The target is the tRNA(Ile)-lysidine synthase substrate-binding domain-containing protein from Cellulomonadaceae.

Target sequence: MVVDVRVLAGALDAVRRRALRLAAVQAGCPAGSLHRVHVLALDALVVDWHGQGPVDLPGGVAARRACGRLFLGPAGPEHDGRQER

Starting nanobody, numbered sequentially along the chain: EVQLVESGGGLVQAGESLRLSCAASGSISNVLFMGWYRQPPGKQREGVAAIDFEGFRSYAESVKGRFAISKANAKNTVYLQMNSLRPEDTAVYYCKVTGVSGFYWGQGTQVTVSS

A model of the two together, with the target as the first chain:
């Protein structure tokens, strides 16, 4: 699952976070295991970017930011994403 | 491929109402949300109201209780009802459609609220 960070930039917090939750579920997170703490950690990759490392999500999913994109998928390299910064 | 056409802007007096419309033509896959942004004179563009694919509505704090977003799914159209307008609501208002892989902006419609 790949999301361009710019599609979320400037969006209101509530709809941005709902969109990020959807992306995580589509990447394989069990919806019932995905809580506010996970969504807020994921949201920080968009709105509070400091070059931080991957966010661990339920269901063996990880999210990372590289080159203005979010990559969500199984822990490890992303299928469709760039790996460099 | 997707074009957004805003309408309904204009000049009104404080306390009056306007209704903005945004019609989307074409298609964008996996729409996440649609919404309205505004750019006040000399300021950065800011989010005003959004409605997601499930119908969840969100508003900027400065417009809660005065503005209402809605959509007509069959027409790919989103509306912004703006009541109790204030001079600080003066801005160019933009429609945006946001999908997983991209987004589209409208050209903008001017809203001017005189005291």
């Amino acid at each position: 699952m790949v999301v361009d960070v710019r599609v979320l930039a400037g969006a209101l917090d509530a709809v941005r976070r709902r969109a990020l939750r959807l992306a995580a579920v589509q990447a394989g997170c069990p919806a019932g295991s995905l809580h506010r703490v996970h969504v807020l950690a994921l949201d920080a990759l968009v709105v509070d970017w400091h070059g931080q490392g991957p966010v661990d999500l339920p269901g063996g999913v990880a999210a990372r930011r590289a080159c203005g994109r979010l990559f969500l998928g199984p822990a490890g390299p992303e299928h469709d994403g760039r790996q460099e910064r | 491929e997707v074009q957004l056409v805003e309408s309904g802007g204009g000049l009104v007096q404080a306390g009056e109402s306007l209704r903005l419309s945004c019609a989307a033509s074409g298609s964008i896959s996996n729409v996440l949300f649609m919404g309205w942004y505004r750019q006040p004179p000399g300021k950065q563009r800011e989010g005003v109201a959004a409605i997601d694919f499930e119908g969840f509505r969100s508003y900027a704090e400065s417009v809660k209780g005065r503005f209402a977003i809605s959509k007509a799914n069959a027409k790919n159209t989103v509306y912004l009802q703006m009541n109790s307008l204030r001079p600080e609501d003066t801005a160019v208002y933009y429609c945006k459609v946001t999908g997983v892989s991209g987004f589209y902006w409208g050209q903008g419609t001017q809203v001017t609220v005189s005291s």

Every structure and binding outcome here is computed, not measured.

## Round 1

Problem: How does the starting nanobody respond to F33->L in CDR1, D52->T in CDR2 and T98->L in CDR3?

Solution: It is predicted to bind far worse, so the start remains the working design. Originally, F33 rests against target L8, A11, V15 and A19, D52 forms a salt bridge with target R18, and T98 touches target V7. The variant cannot be placed reliably, and no single substitution can be blamed.

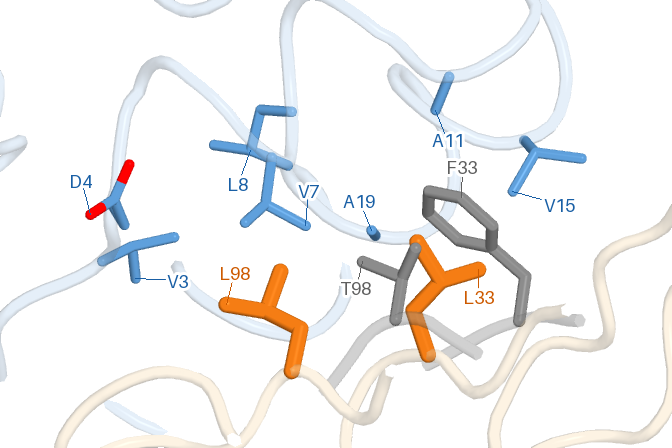
F33->L and T98->L near target V7, L8, A11, V15 and A19, with old side chains gray, new ones orange and target residues blue. Here and below, any dashes link polar atoms that lie close in one sampled model; the discussion ignores those that don't recur across predictions.

## Round 2

Problem: What does S58->D in CDR2 do?

Solution: The variant is predicted to bind better and becomes the working design. S58 touched only target L12. D58 also meets target A14 and hydrogen-bonds to the backbone of A14 and V15. A carboxylate suits the exposed amide groups at the start of a helix, though these bonds need not explain the gain.

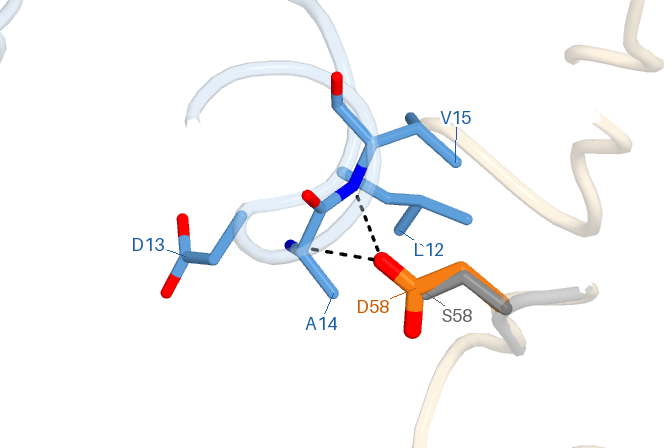
S58->D beside target L12, A14 and V15.

## Round 3

Problem: What follows from G102->R and F103->G in CDR3?

Solution: Predicted binding is better, and both are carried forward. G102 had no steady contact, while F103 leaned on target V7; both replacements only graze V7. Binder V100, however, gains a backbone-to-backbone hydrogen bond with target D4, suggesting that the loop settles differently.

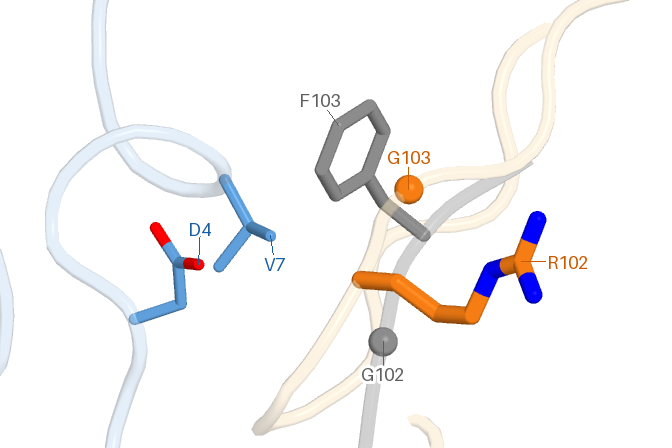
G102->R and F103->G near target D4 and V7.

## Round 4

Problem: How do A50->P in CDR2 and T98->S in CDR3 fare?

Solution: The pair is predicted to bind far worse and is dropped. A50 sat against target V15 and T98 against target V7, but the variant has no dependable binding position. Proline might distort the backbone at position 50, though it is not tested alone.

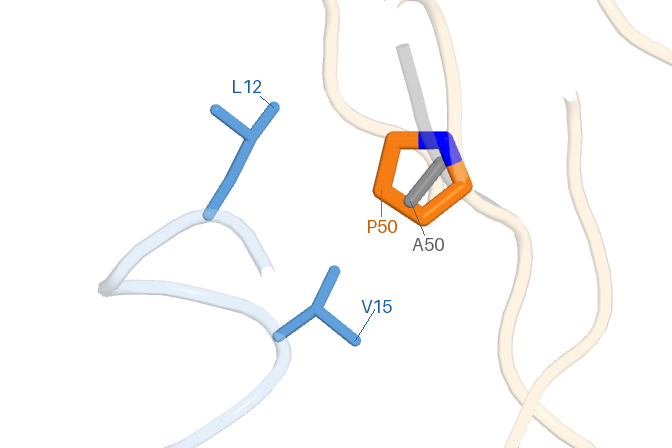
A50->P near target L12 and V15.

## Round 5

Problem: What happens with D58->F and Y59->F in CDR2?

Solution: This design is predicted to bind far worse and is set aside. D58 hydrogen-bonded to the target helix, while Y59 merely brushed target L12. The new complex is too uncertain to interpret, but a bulky ring at 58 may crowd the helix start.

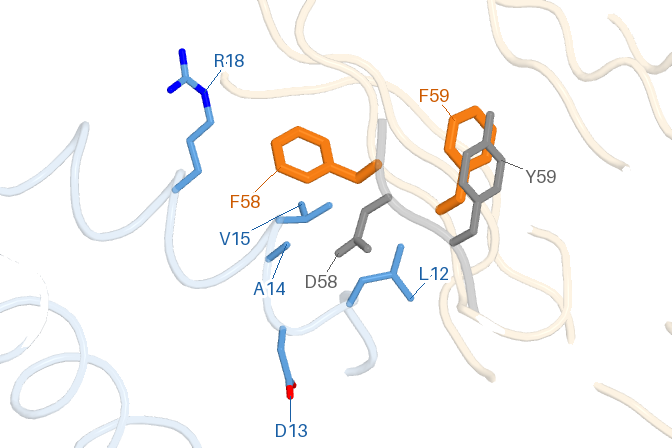
D58->F and Y59->F near target L12, A14 and V15.

## Round 6

Problem: What is the effect of D52->L and D58->V in CDR2?

Solution: Predicted binding is far worse, so the working design stands. L52 lies against target R18 and A19 without the salt bridge, and V58 touches target A14 and V15 without the hydrogen bonds. Binder L32, F33 and F56 also lose target A19, L8 and A14, respectively. Nonpolar contact apparently cannot make up for these losses.

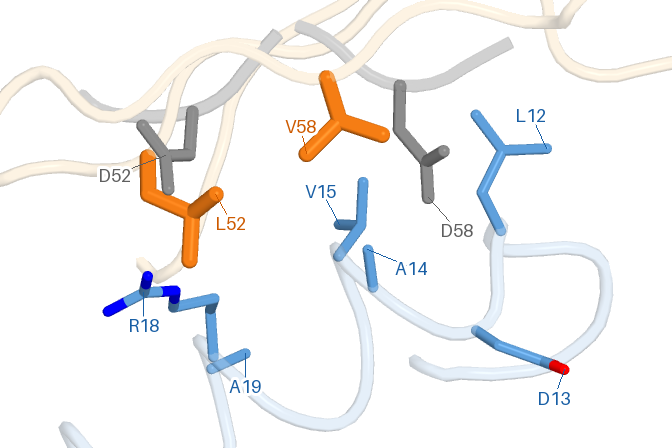
D52->L and D58->V near target A14, V15, R18 and A19.

## Round 7

Problem: Do T98->S and S101->T in CDR3 matter?

Solution: The variant is predicted to bind about as well, and neither is kept. The smaller S98 loosens contact with target V7. T101 skims target D4 and V7, as S101 did, plus V2, and binder K96 gains a hydrogen bond to the backbone of target R6. This tolerance points toward A50->P as the problem in round 4.

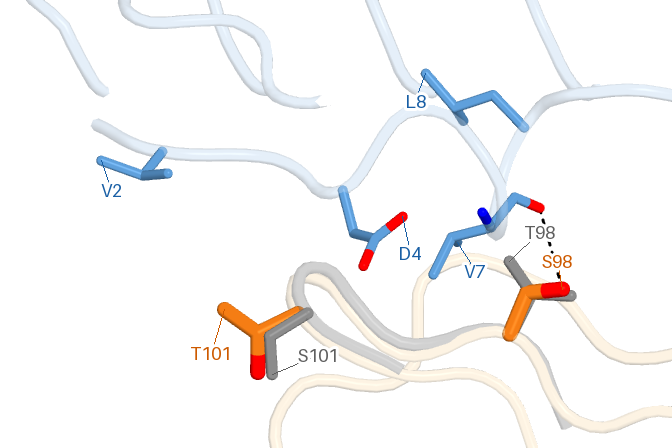
T98->S and S101->T near target V2, D4 and V7.

## Round 8

Problem: What does T98->A in CDR3 do alone?

Solution: Predicted binding is essentially unchanged, as is the working design. A98 scarcely reaches target V7, and binder F33 loses target L8. Neither those contacts nor threonine's hydroxyl appears essential.

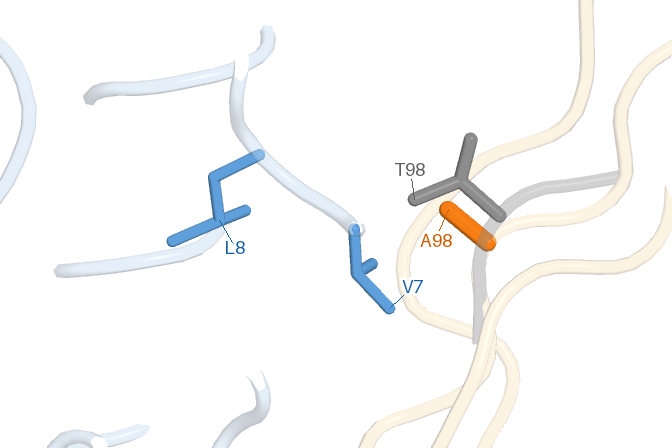
T98->A beside target V7 and L8.

## Round 9

Problem: How does F33->L in CDR1 fare alone?

Solution: It is predicted to bind far worse and is discarded. F33 covered target L8, A11, V15 and A19, whereas L33 yields no trustworthy complex. Leucine is also hydrophobic, so the ring's breadth and shape probably matter. This substitution could by itself account for round 1.

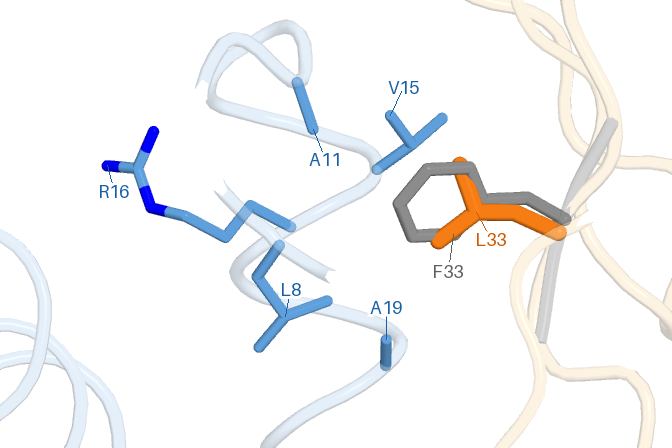
F33->L near target L8, A11, V15 and A19.

## Round 10

Problem: What comes of D58->F in CDR2 with G99->E and S101->T in CDR3?

Solution: The trio is predicted to bind far worse and is not kept. D58 bonded to the target helix, while G99 and S101 made only glancing contacts; now no clear binding position emerges. D58->F, shared with round 5, is a suspect, but G99->E could contribute.

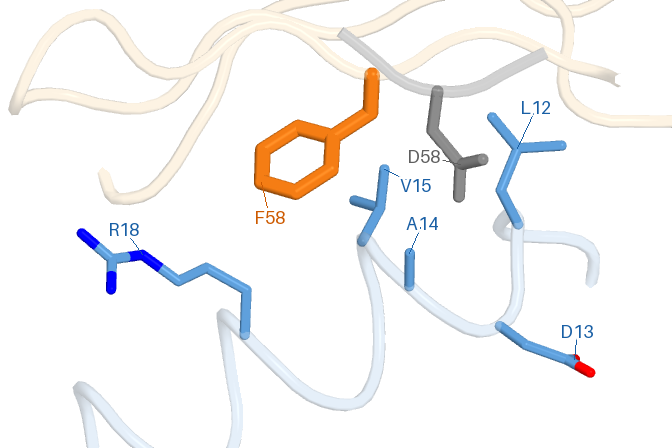
D58->F near target L12, A14, V15 and R18.

## Round 11

Problem: What changes with D58->A in CDR2?

Solution: The design is predicted to bind about the same, and D58 stays. A58 retains only the contact with target L12, losing both backbone hydrogen bonds. Those bonds therefore seem dispensable, and the contacts do not explain why alanine matches aspartate when serine fell short.

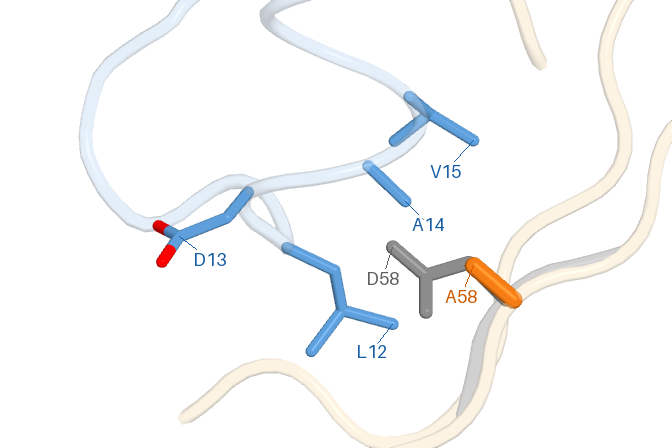
D58->A beside target L12, A14 and V15.

## Round 12

Problem: How do T98->A, G99->K and V100->P in CDR3 perform together?

Solution: The result is predicted to bind far better and becomes the working design. P100 keeps valine's backbone hydrogen bond with target D4 and adds contact with target M1. A98 loosens its hold on target V7, K99 grazes V7 as glycine did, and binder F33 loses target L8. Proline may stiffen the loop against the target's first strand. T98->A alone was neutral, but the shares of K99 and P100 cannot be separated.

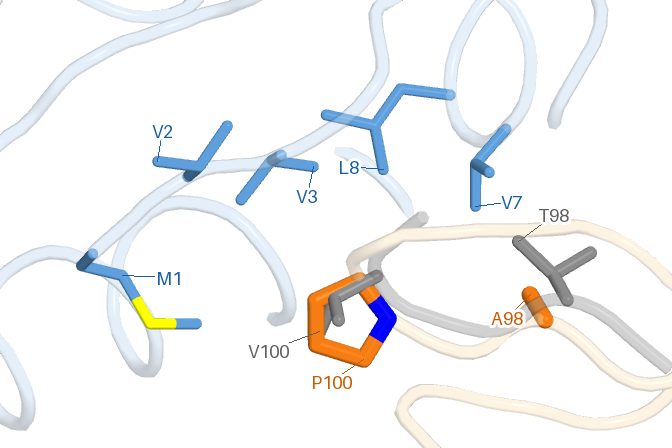
T98->A and V100->P near target M1, V3 and V7.

## Round 13

Problem: What results from F33->V in CDR1 and D58->I in CDR2?

Solution: Binding is predicted to be far worse, and both are dropped. V33 keeps target V15 but loses A11. I58 touches target A14, V15 and R18, giving up L12 and the hydrogen bonds. Binder F56 loses target A14, although P100 gains target V3. Either the lost ring or the branched bulk at 58 could be responsible.

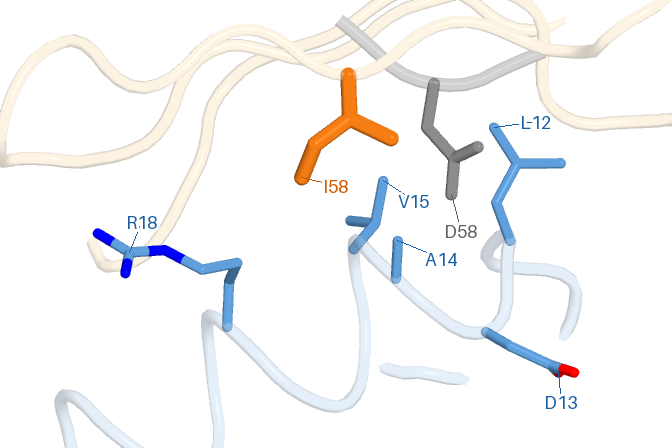
D58->I near target A14, V15 and R18.

## Round 14

Problem: What does F33->I in CDR1 do?

Solution: The variant is predicted to bind worse, so F33 stays. I33 keeps target V15 but trades A11 for A19. As with leucine, an aliphatic chain seems a poor stand-in for the flat ring.

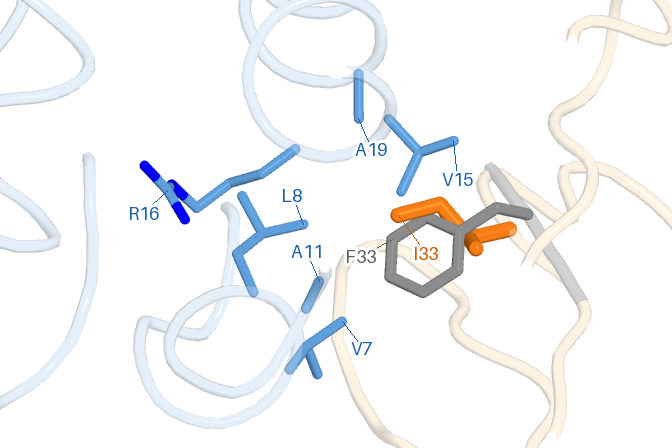
F33->I near target A11, V15 and A19.

## Round 15

Problem: How does D52->L in CDR2 fare alone?

Solution: It is predicted to bind far worse and is rejected. L52 touches target V15, R18 and A19 but cannot pair with arginine's charge. Binder L32 loses target A19, F53 loses target L22, and D58 loses its hydrogen bond to target V15, while P100 gains target V3. The salt bridge probably helps position its neighbors too.

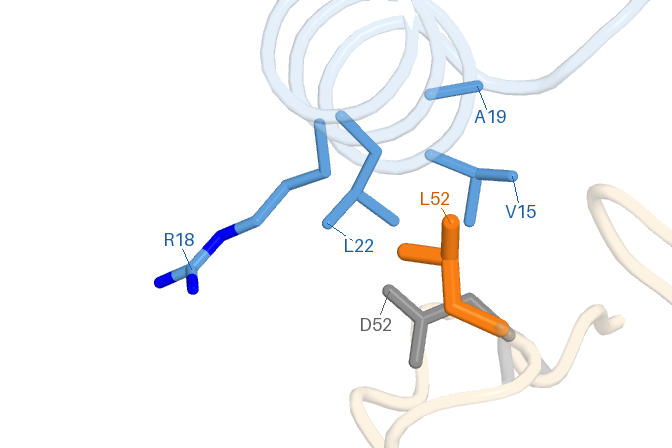
D52->L near target V15, R18 and A19.

## Round 16

Problem: What happens with L32->W and F33->M in CDR1 plus Y59->E in CDR2?

Solution: This combination is predicted to bind worse, leaving the working design in place. L32 touched only target A19, while W32 also reaches M1, V3, L8, L22 and A23. M33 keeps target V15 but loses A11, and E59 brushes target L12 as tyrosine did. Losing the ring at 33 may outweigh tryptophan's wider reach, though none of the three is isolated.

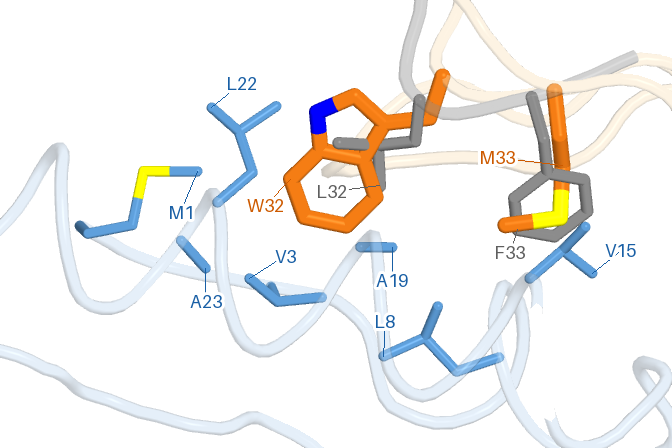
L32->W and F33->M near target M1, V3, L8, V15, A19 and L22.

## What the target wants

The best design comes from round 12 and carries S58->D, T98->A, G99->K, V100->P, G102->R and F103->G. It is predicted to bind far better than the start, with a confidently modelled interface.

Final sequence: EVQLVESGGGLVQAGESLRLSCAASGSISNVLFMGWYRQPPGKQREGVAAIDFEGFRDYAESVKGRFAISKANAKNTVYLQMNSLRPEDTAVYYCKVAKPSRGYWGQGTQVTVSS

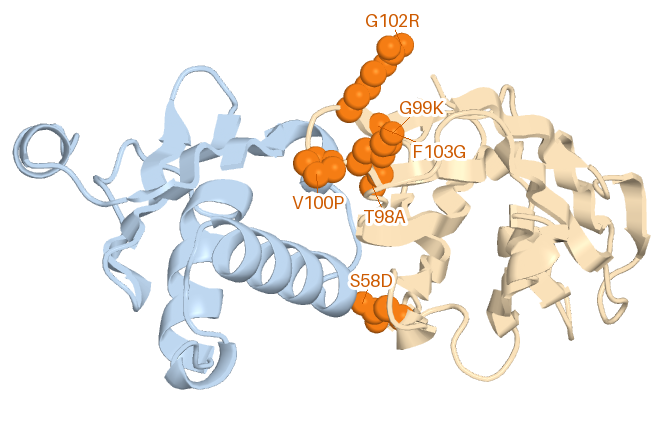
The whole final complex, with the target pale blue, the binder pale orange and side chains that differ from the start as orange spheres.

The predictions favor an aromatic F33 against target A11 and V15, and an acidic D52 paired with target R18, which binder E54 also engages. Around them, the binder's small A50 meets target V15, while hydrophobic L32, F53 and F56 cover target A19, L22 and A14/R18, respectively. Position 58 does best with aspartate or alanine.

In CDR3, the favored loop has P100 against target M1 and backbone-bonded to D4, with K96 bonding to the backbone of target V7. Position 98 tolerates small side chains.

The predictions argue against aliphatic replacements at 33 and against losing the charge at 52. Proline at 50 and large or branched hydrophobic residues at 58 also look unfavorable, though they appear only alongside other substitutions.